The target is a GCN5-related N-acetyltransferase from Exiguobacterium.

Target sequence: MIRPLKATDYPELYRLQQQAYRVEADLIGATFFPPLLQSEAALHEEQPAGYITRLDERLVGALTVEGETITRLLVSPDSFRQGIATQLIRHTLEHQALRIVSTAALNEPAITLYRQFGFRPVHQVRRDAIVLVTLERDDALDV

Starting minibinder sequence: MSYVERKKKEIFELVEKYRGLPVKERKKKFKEILEKVAREGGERAADVFEALTLMELFRLAEFAGLRFYYMLQAVARETRKVRREARRRR

Predicted starting complex, target first:
């Protein structure tokens, strides 16, 4: 079941974030991956908002937003191929518009997923070994 | 000390000056810092922004309460804006 993220979820969100970011770092070949450096205290201070899903009382998926921007889409590696990321995006779109997301250019699974929801690449930026692609969505093209 | 090195030092001196503020206020100060660098440097501001390392960008993201990828996007956008304005004036 998908429900709104609450502040009481932040300790579990932090653990999911660390788990998912280790997988992302490996996927893109990053030996230095700054998103892993965020402390739990910094996550609490950020006060992310969005939606979560649980499996057997374990947090296995989260999508966070700021305005119409997706700021996180995290799925537990143990729960891959169960459509969790798709379900989170659909649920969020039932409650608000989504227009922007950024991800590593080498994160091909994430880019493929976002394109299925009408996000299209609009620019890239490189910093060291990390290439970040930004994708944008137009509601009029939601098919 | 090069222009870029001096400006990076100024950025992080301001970060330390405002580190004790609530995150909402630090986010406002971060935007003001970027605007100041852009205004003072003109075309050279792009060089300053591009010289920020991954660790420096992480420190700015923590200061501003932004996700790291969001910080990369914001800095890239400012860099493009500064370069576009410089070409217009040539």
């Amino acid at each position: 079941m998908i429900r709104p993220l609450k502040a009481t979820d932040y300790p579990e969100l932090y653990r999911l974030q660390q788990q998912a970011y280790r997988v992302e770092a490996d996927l893109i070949g990053a030996t230095f991956f700054p998103p892993l450096l965020q402390s739990e205290a910094a996550l609490h201070e950020e006060q992310p908002a969005g939606y979560i899903t649980r499996l057997d009382e374990r947090l296995v998926g989260a999508l966070t937003v700021e305005g119409e921007t997706i700021t996180r889409l995290l799925v537990s590696p143990d729960s891959f191929r169960q459509g969790i990321a798709t379900q989170l995006i659909r649920h969020t779109l039932e409650h608000q518009a989504l227009r922007i997301v950024s991800t590593a250019a080498l994160n091909e699974p994430a880019i493929t997923l976002y394109r299925q929801f009408g996000f299209r690449p609009v620019h890239q930026v490189r910093r060291d070994a990390i290439v970040l692609v930004t994708l944008e969505r137009d509601d009029a093209l939601d098919v | 000390m090069s222009y870029v090195e001096r400006k990076k030092k100024e950025i992080f001196e301001l970060v330390e000056k405002y580190r004790g503020l609530p995150v909402k206020e630090r986010k406002k100060k971060f935007k003001e810092i970027l605007e100041k660098v852009a205004r003072e440097g003109g075309e050279r501001a792009a060089d300053v922004f591009e010289a920020l390392t991954l660790m420096e960008l992480f420190r700015l993201a923590e200061f501003a309460g932004l996700r790291f990828y969001y910080m990369l996007q914001a800095v890239a956008r400012e860099t493009r804006k500064v370069r576009r304005e410089a070409r217009r004036r040539r």

Every structure and binding outcome described here is computed rather than measured.

What does the substitution V75I do in the binder's helix 5, where valine only grazes the target's R127?

Result: Predicted binding is essentially unchanged. Isoleucine also just brushes R127, although binder Y70 gains contact with target T71. The starting design remains the reference, the best design so far, on which each step is built and against which it is judged.

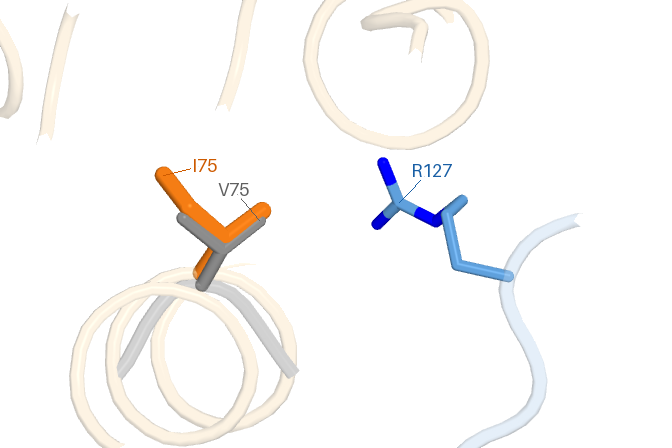
V75I beside target R127, with the old side chain in gray, the new one in orange and the target in blue. In every panel, a dashed line is a polar contact in that particular model; a bond that most other predictions lack is treated as absent in the text.

Binder L72, also in helix 5, rests against target R127 and L132. What happens when L72E puts a negative charge there?

Result: The substitution is predicted to boost binding, and E72 joins the reference. Glutamate forms a salt bridge with R127, keeps the L132 contact and reaches target S102, while binder L54 gains a backbone hydrogen bond to target D128. Pairing with the arginine's positive charge probably outweighs some packing lost elsewhere.

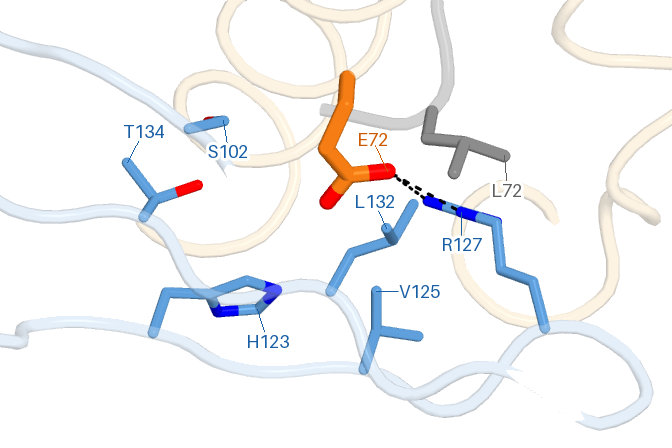
L72E among target S102, R127 and L132.

Y70 in binder helix 5 lies against target E66, T69 and T71. How does the design respond when Y70A removes its ring?

Result: The variant is expected to bind about as well, and the reference keeps Y70. Alanine hardly reaches T71, but binder K27 gains a salt bridge with E66 and binder L57 meets target R127. These contacts may offset the missing ring.

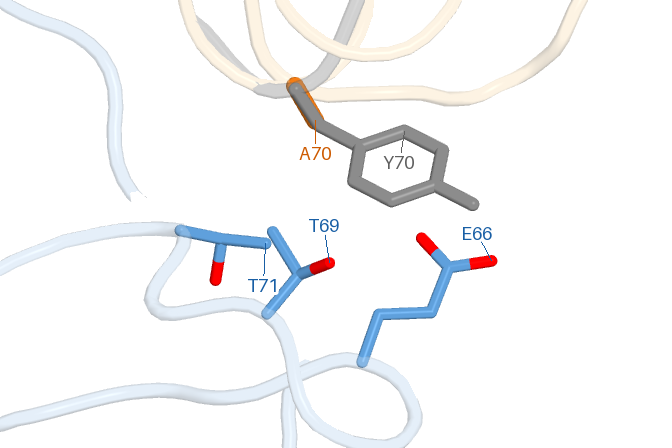
Y70A with target E66, T69 and T71.

L52, in the binder's loop between helices 3 and 4, hydrogen-bonds to target R127 through its backbone. What follows from the polar substitution L52Q?

Result: This variant is expected to be a far weaker binder. It cannot be placed reliably on the target, so there are no new contacts to interpret. One possibility is that the leucine side chain helps hold the loop in shape.

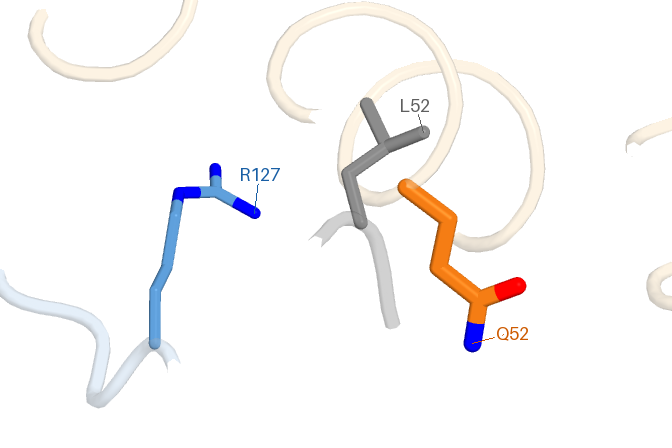
L52Q near target R127, with the variant laid onto the reference pose.

F30 in binder helix 2 has no consistent contact with the target. Does F30M, which trades its ring for a flexible chain, make a difference?

Result: Predicted binding stays level, and the reference stands. Methionine makes no steady contact either, and binder E72 loses its packing against target S102. Either hydrophobic residue seems acceptable here.

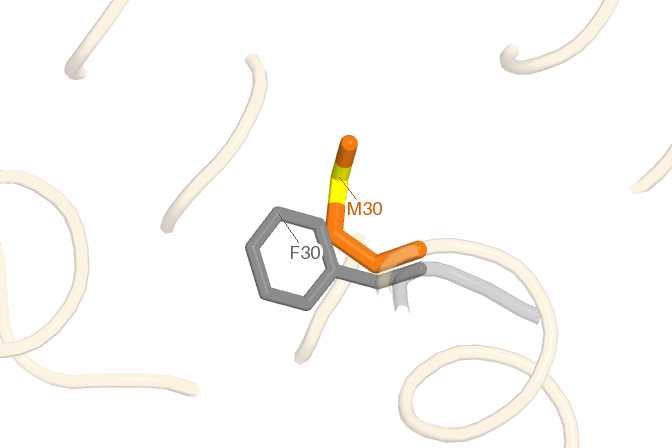
F30M, with no target residue close enough to be drawn.

L66, in the binder's loop before helix 5, also lacks a consistent target contact. What does L66T do?

Result: It is predicted to destabilize the complex severely, leaving no trustworthy binding arrangement. Direct contacts do not explain this. Perhaps the shorter, more polar threonine fails to support the loop as leucine does.

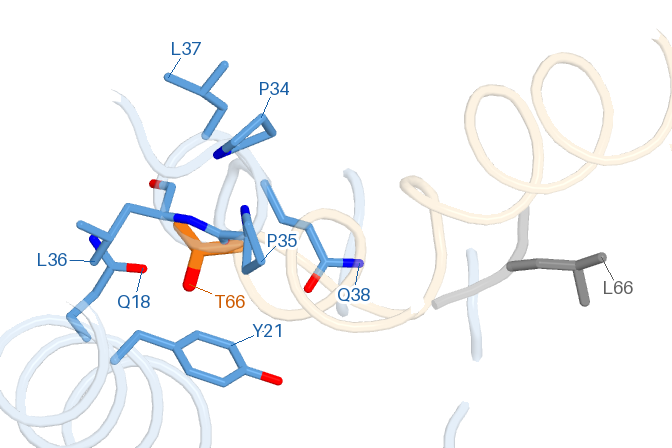
L66T laid onto the reference pose, near target Y21, P34, P35 and L37.

Y69 in binder helix 5 hydrogen-bonds to target E24 and nestles against P35, S102 and T103. What comes of Y69T, which keeps a hydroxyl on a much shorter side chain?

Result: The substitution is predicted to diminish binding, so Y69 stays. Threonine only skims target T71 and S102, and the bond to E24 is gone. New hydrogen bonds elsewhere apparently cannot replace the tyrosine's reach and packing surface.

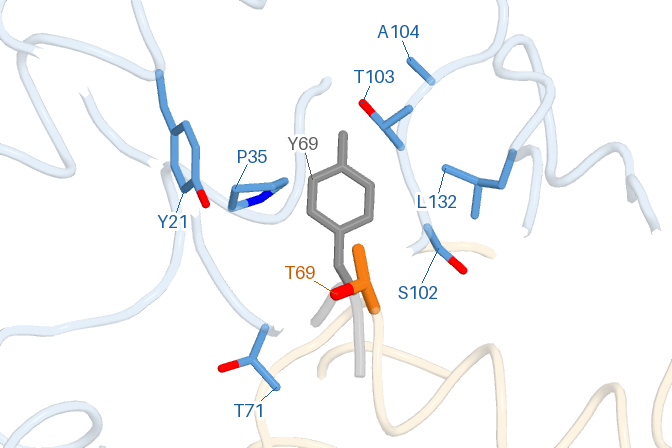
Y69T among target P35, T71, S102 and T103.

E50 in binder helix 3 touches target V125. What is the effect of shortening it by one carbon with E50D?

Result: No real change in binding is predicted, and the reference keeps E50. Aspartate still touches V125, which suggests that either length serves.

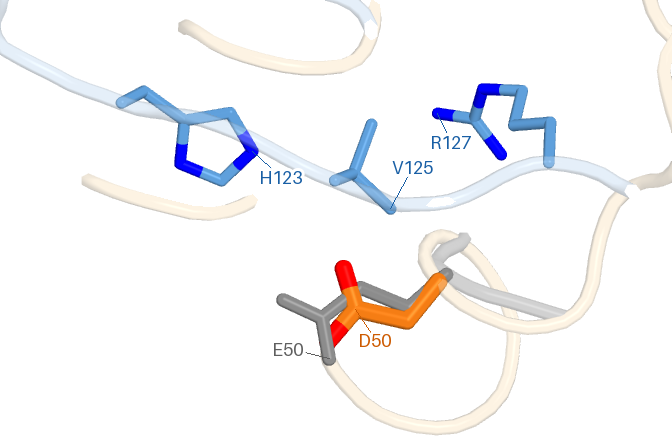
E50D beside target H123, V125 and R127.

L54 in binder helix 4 sits among target F32, P34, R127, D128 and I130, with a backbone hydrogen bond to D128. How does L54N, similar in size but polar, compare?

Result: The variant is expected to be a weaker binder and is set aside. Asparagine keeps the D128 bond and adds one to the backbone of R127, but loses F32 and I130. Covering those hydrophobic target residues seems to be worth more than the added hydrogen bond.

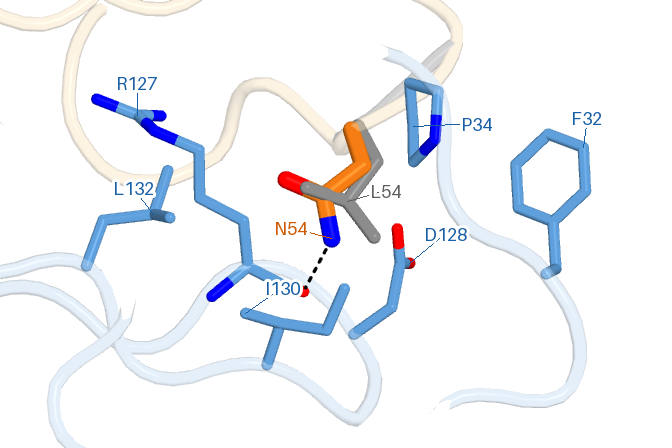
L54N among target F32, P34, R127, D128 and I130.

This step returns to binder Y69, which bonds to the acidic target residue E24 and contacts P35, S102 and T103. What happens when Y69R supplies a positive charge?

Result: Arginine is predicted to diminish binding sharply. It forms a salt bridge with E24, but the tyrosine's packing disappears, as does the salt bridge from binder E72 to target R127. Together with Y69T, this suggests that the site needs a well-fitted ring and that a polar group alone is insufficient.

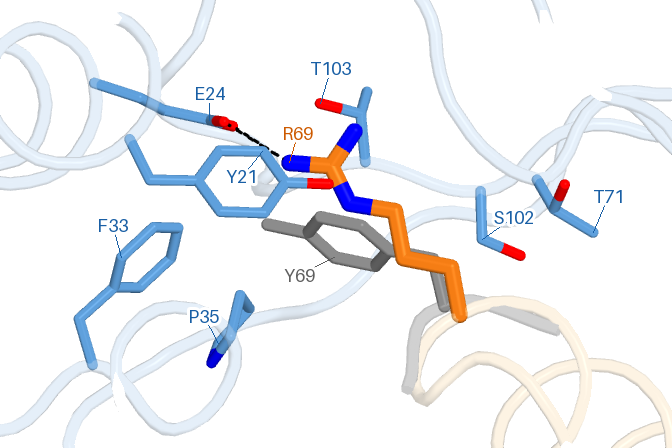
Y69R with target E24, P35, S102 and T103.

Q73 in binder helix 5 leans on T69 and I100 in the target's strands. How does the longer, charged side chain of Q73R fare?

Result: A much weaker binder is expected, and the reference is unchanged. Arginine hydrogen-bonds to T69 and contacts target I100 and T134, but binder Y69 loses its bond to target E24 and binder E72 its packing on S102. The added bulk may push helix 5 out of its preferred seat.

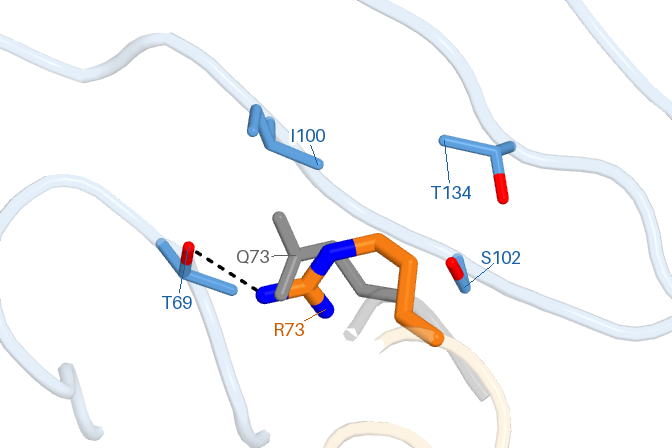
Q73R against target T69, I100, S102 and T134.

R67, in the binder's loop before helix 5, hydrogen-bonds to target Y21 and contacts E46, T71 and the positively charged R72. What does R67V do?

Result: Valine is predicted to stabilize the complex, and the reference now carries V67 along with E72. It touches T71 and R72 while giving up Y21 and E46. Relief of the repulsion between neighboring arginines probably more than repays the lost hydrogen bond.

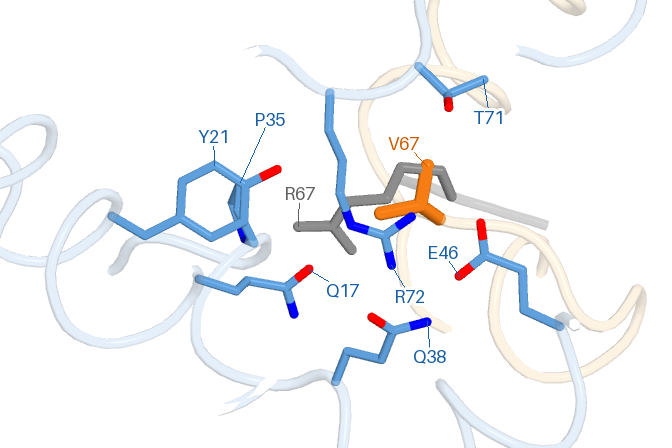
R67V near target Y21, E46, T71 and R72.

In this reference, binder Q73 still rests on target T69 and I100. What if Q73A trims it to a methyl group?

Result: The variant is expected to be a stronger binder, so A73 is carried forward with E72 and V67. Alanine keeps the I100 contact, and its backbone hydrogen-bonds to target S102. Binder K27 gains a salt bridge with target E66, and binder E50 a hydrogen bond to target H123. A small residue plausibly lets the helix settle against the strands, which would also fit the outcome of Q73R.

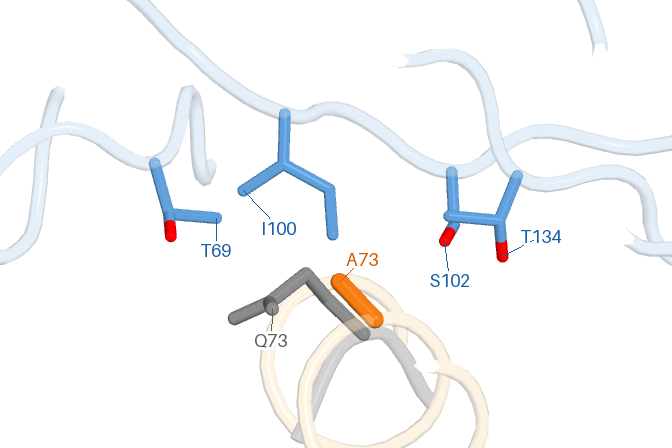
Q73A against target T69, I100, S102 and T134.

F68 in binder helix 5 covers target P34, P35 and L132. How does the smaller side chain of F68V perform?

Result: The complex is predicted to be about as stable as before, and F68 remains. Valine loses L132 but still meets P34 and P35, so contact with the prolines may be all this position needs.

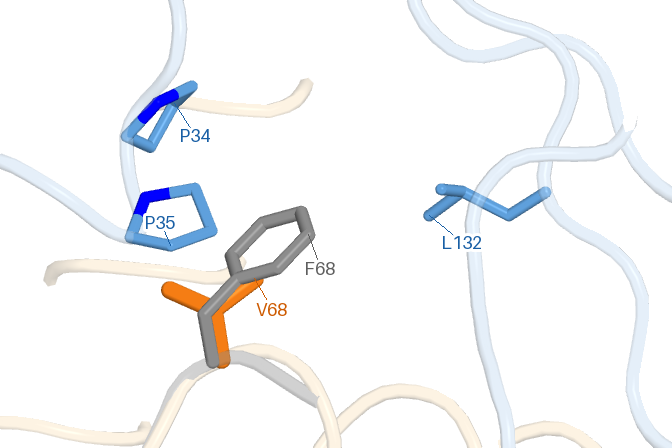
F68V beside target P34, P35 and L132.

M55 in binder helix 4 touches target F32. What happens when M55E brings a charge next to that ring?

Result: The substitution is predicted to be neutral for binding and is not kept. Glutamate still touches F32, perhaps through the nonpolar part of its side chain, and binder F58 gains contact with target P34.

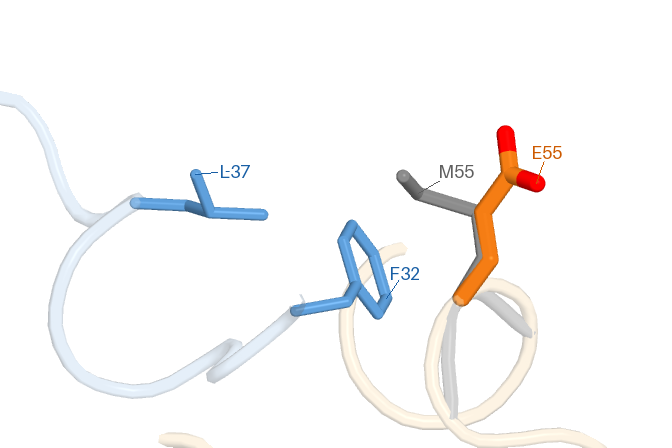
M55E with target F32 and L37.

Binder L52 still offers its loop backbone to target R127. What is the effect of L52I, which keeps the size and hydrophobicity but moves the side chain's branch point?

Result: Isoleucine is predicted to destabilize the complex greatly. The bond to R127 survives, and the loss of binder E50's hydrogen bond to target H123 hardly explains so large a drop. Given L52Q as well, the loop may depend on leucine's particular shape.

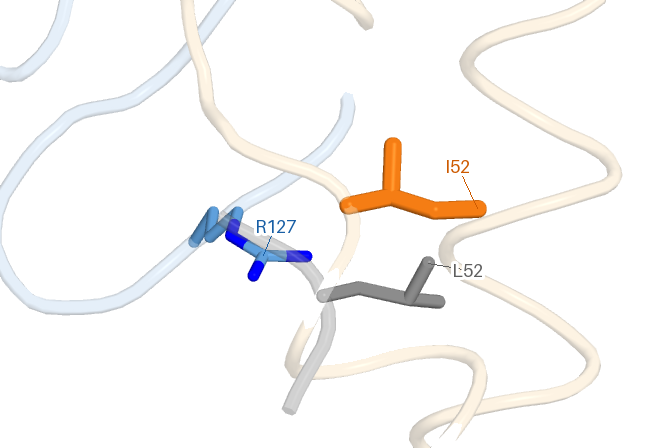
L52I near target R127, with the reference binder laid onto the variant's pose.

F58 in binder helix 4 lies against target L37. What does F58L, an aromatic-to-aliphatic substitution, change?

Result: Expected binding is much the same, and the reference retains F58. Leucine contacts L37 as well as target P34, so this hydrophobic patch does not appear to require a ring.

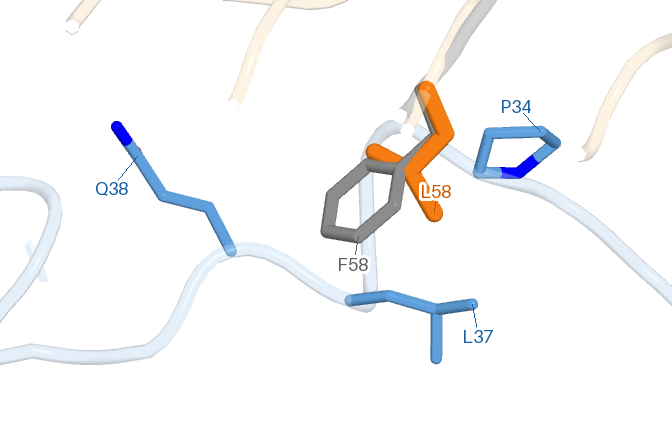
F58L beside target P34, L37 and Q38.

What happens when L52E places a negative charge on the binder loop residue whose backbone bonds to target R127?

Result: Glutamate is predicted to diminish binding drastically, and no dependable pose emerges. An acid near R127 is therefore not always helpful. All the substitutions tried at position 52 are consistent with a structural role for leucine, though the contacts do not establish one.

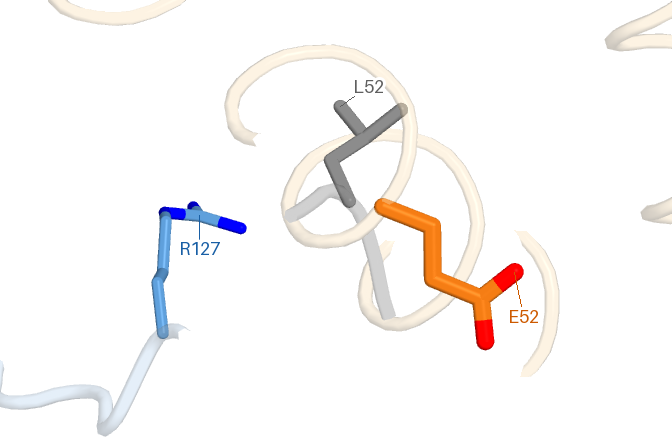
L52E near target R127, with the variant laid onto the reference pose.

The best design overall combines L72E, R67V and Q73A, and it is expected to be a far stronger binder than the starting design. Its interface is modelled with confidence.

Final sequence: MSYVERKKKEIFELVEKYRGLPVKERKKKFKEILEKVAREGGERAADVFEALTLMELFRLAEFAGLVFYYMEAAVARETRKVRREARRRR

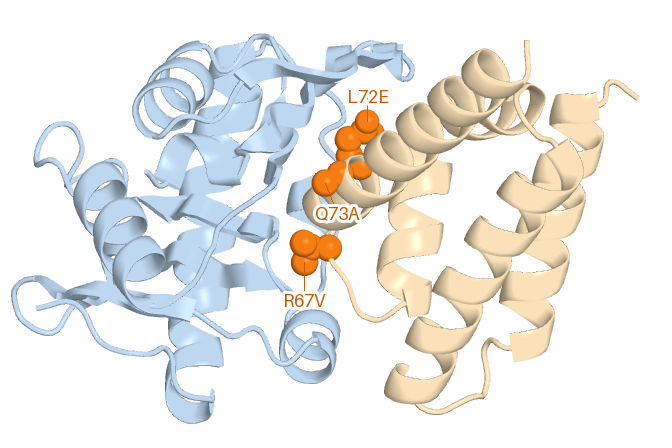
The whole final complex, with the target in pale blue, the binder in pale orange and the side chains that differ from the start as orange spheres.

Against this target, the predictions favor an interface carried by binder helices 4 and 5 and the loops leading into them. In helix 5, they favor tyrosine at 69, which reaches target E24 while packing against F33, P35, S102 and T103. They also favor glutamate at 72 to pair with target R127, and a small residue such as alanine at 73 against target I100 and S102. Binder position 54 does better with hydrophobic leucine, covering target F32 and I130, and position 67 with uncharged valine beside target R72. The binder's loop leucines at 52 and 66 are best kept, even though their side chains make little contact with the target.

Binder positions 30, 50, 55, 58, 68, 70 and 75 each tolerate the one substitution tried, although those changes are untested in combination. The choices predicted to weaken binding are a positive charge at 67, a long arginine at 73, a polar residue such as asparagine at 54, loss of the ring at 69 and replacement of either loop leucine. In these models, a new hydrogen bond or salt bridge is a poor trade when it costs the close packing at 54 or 69.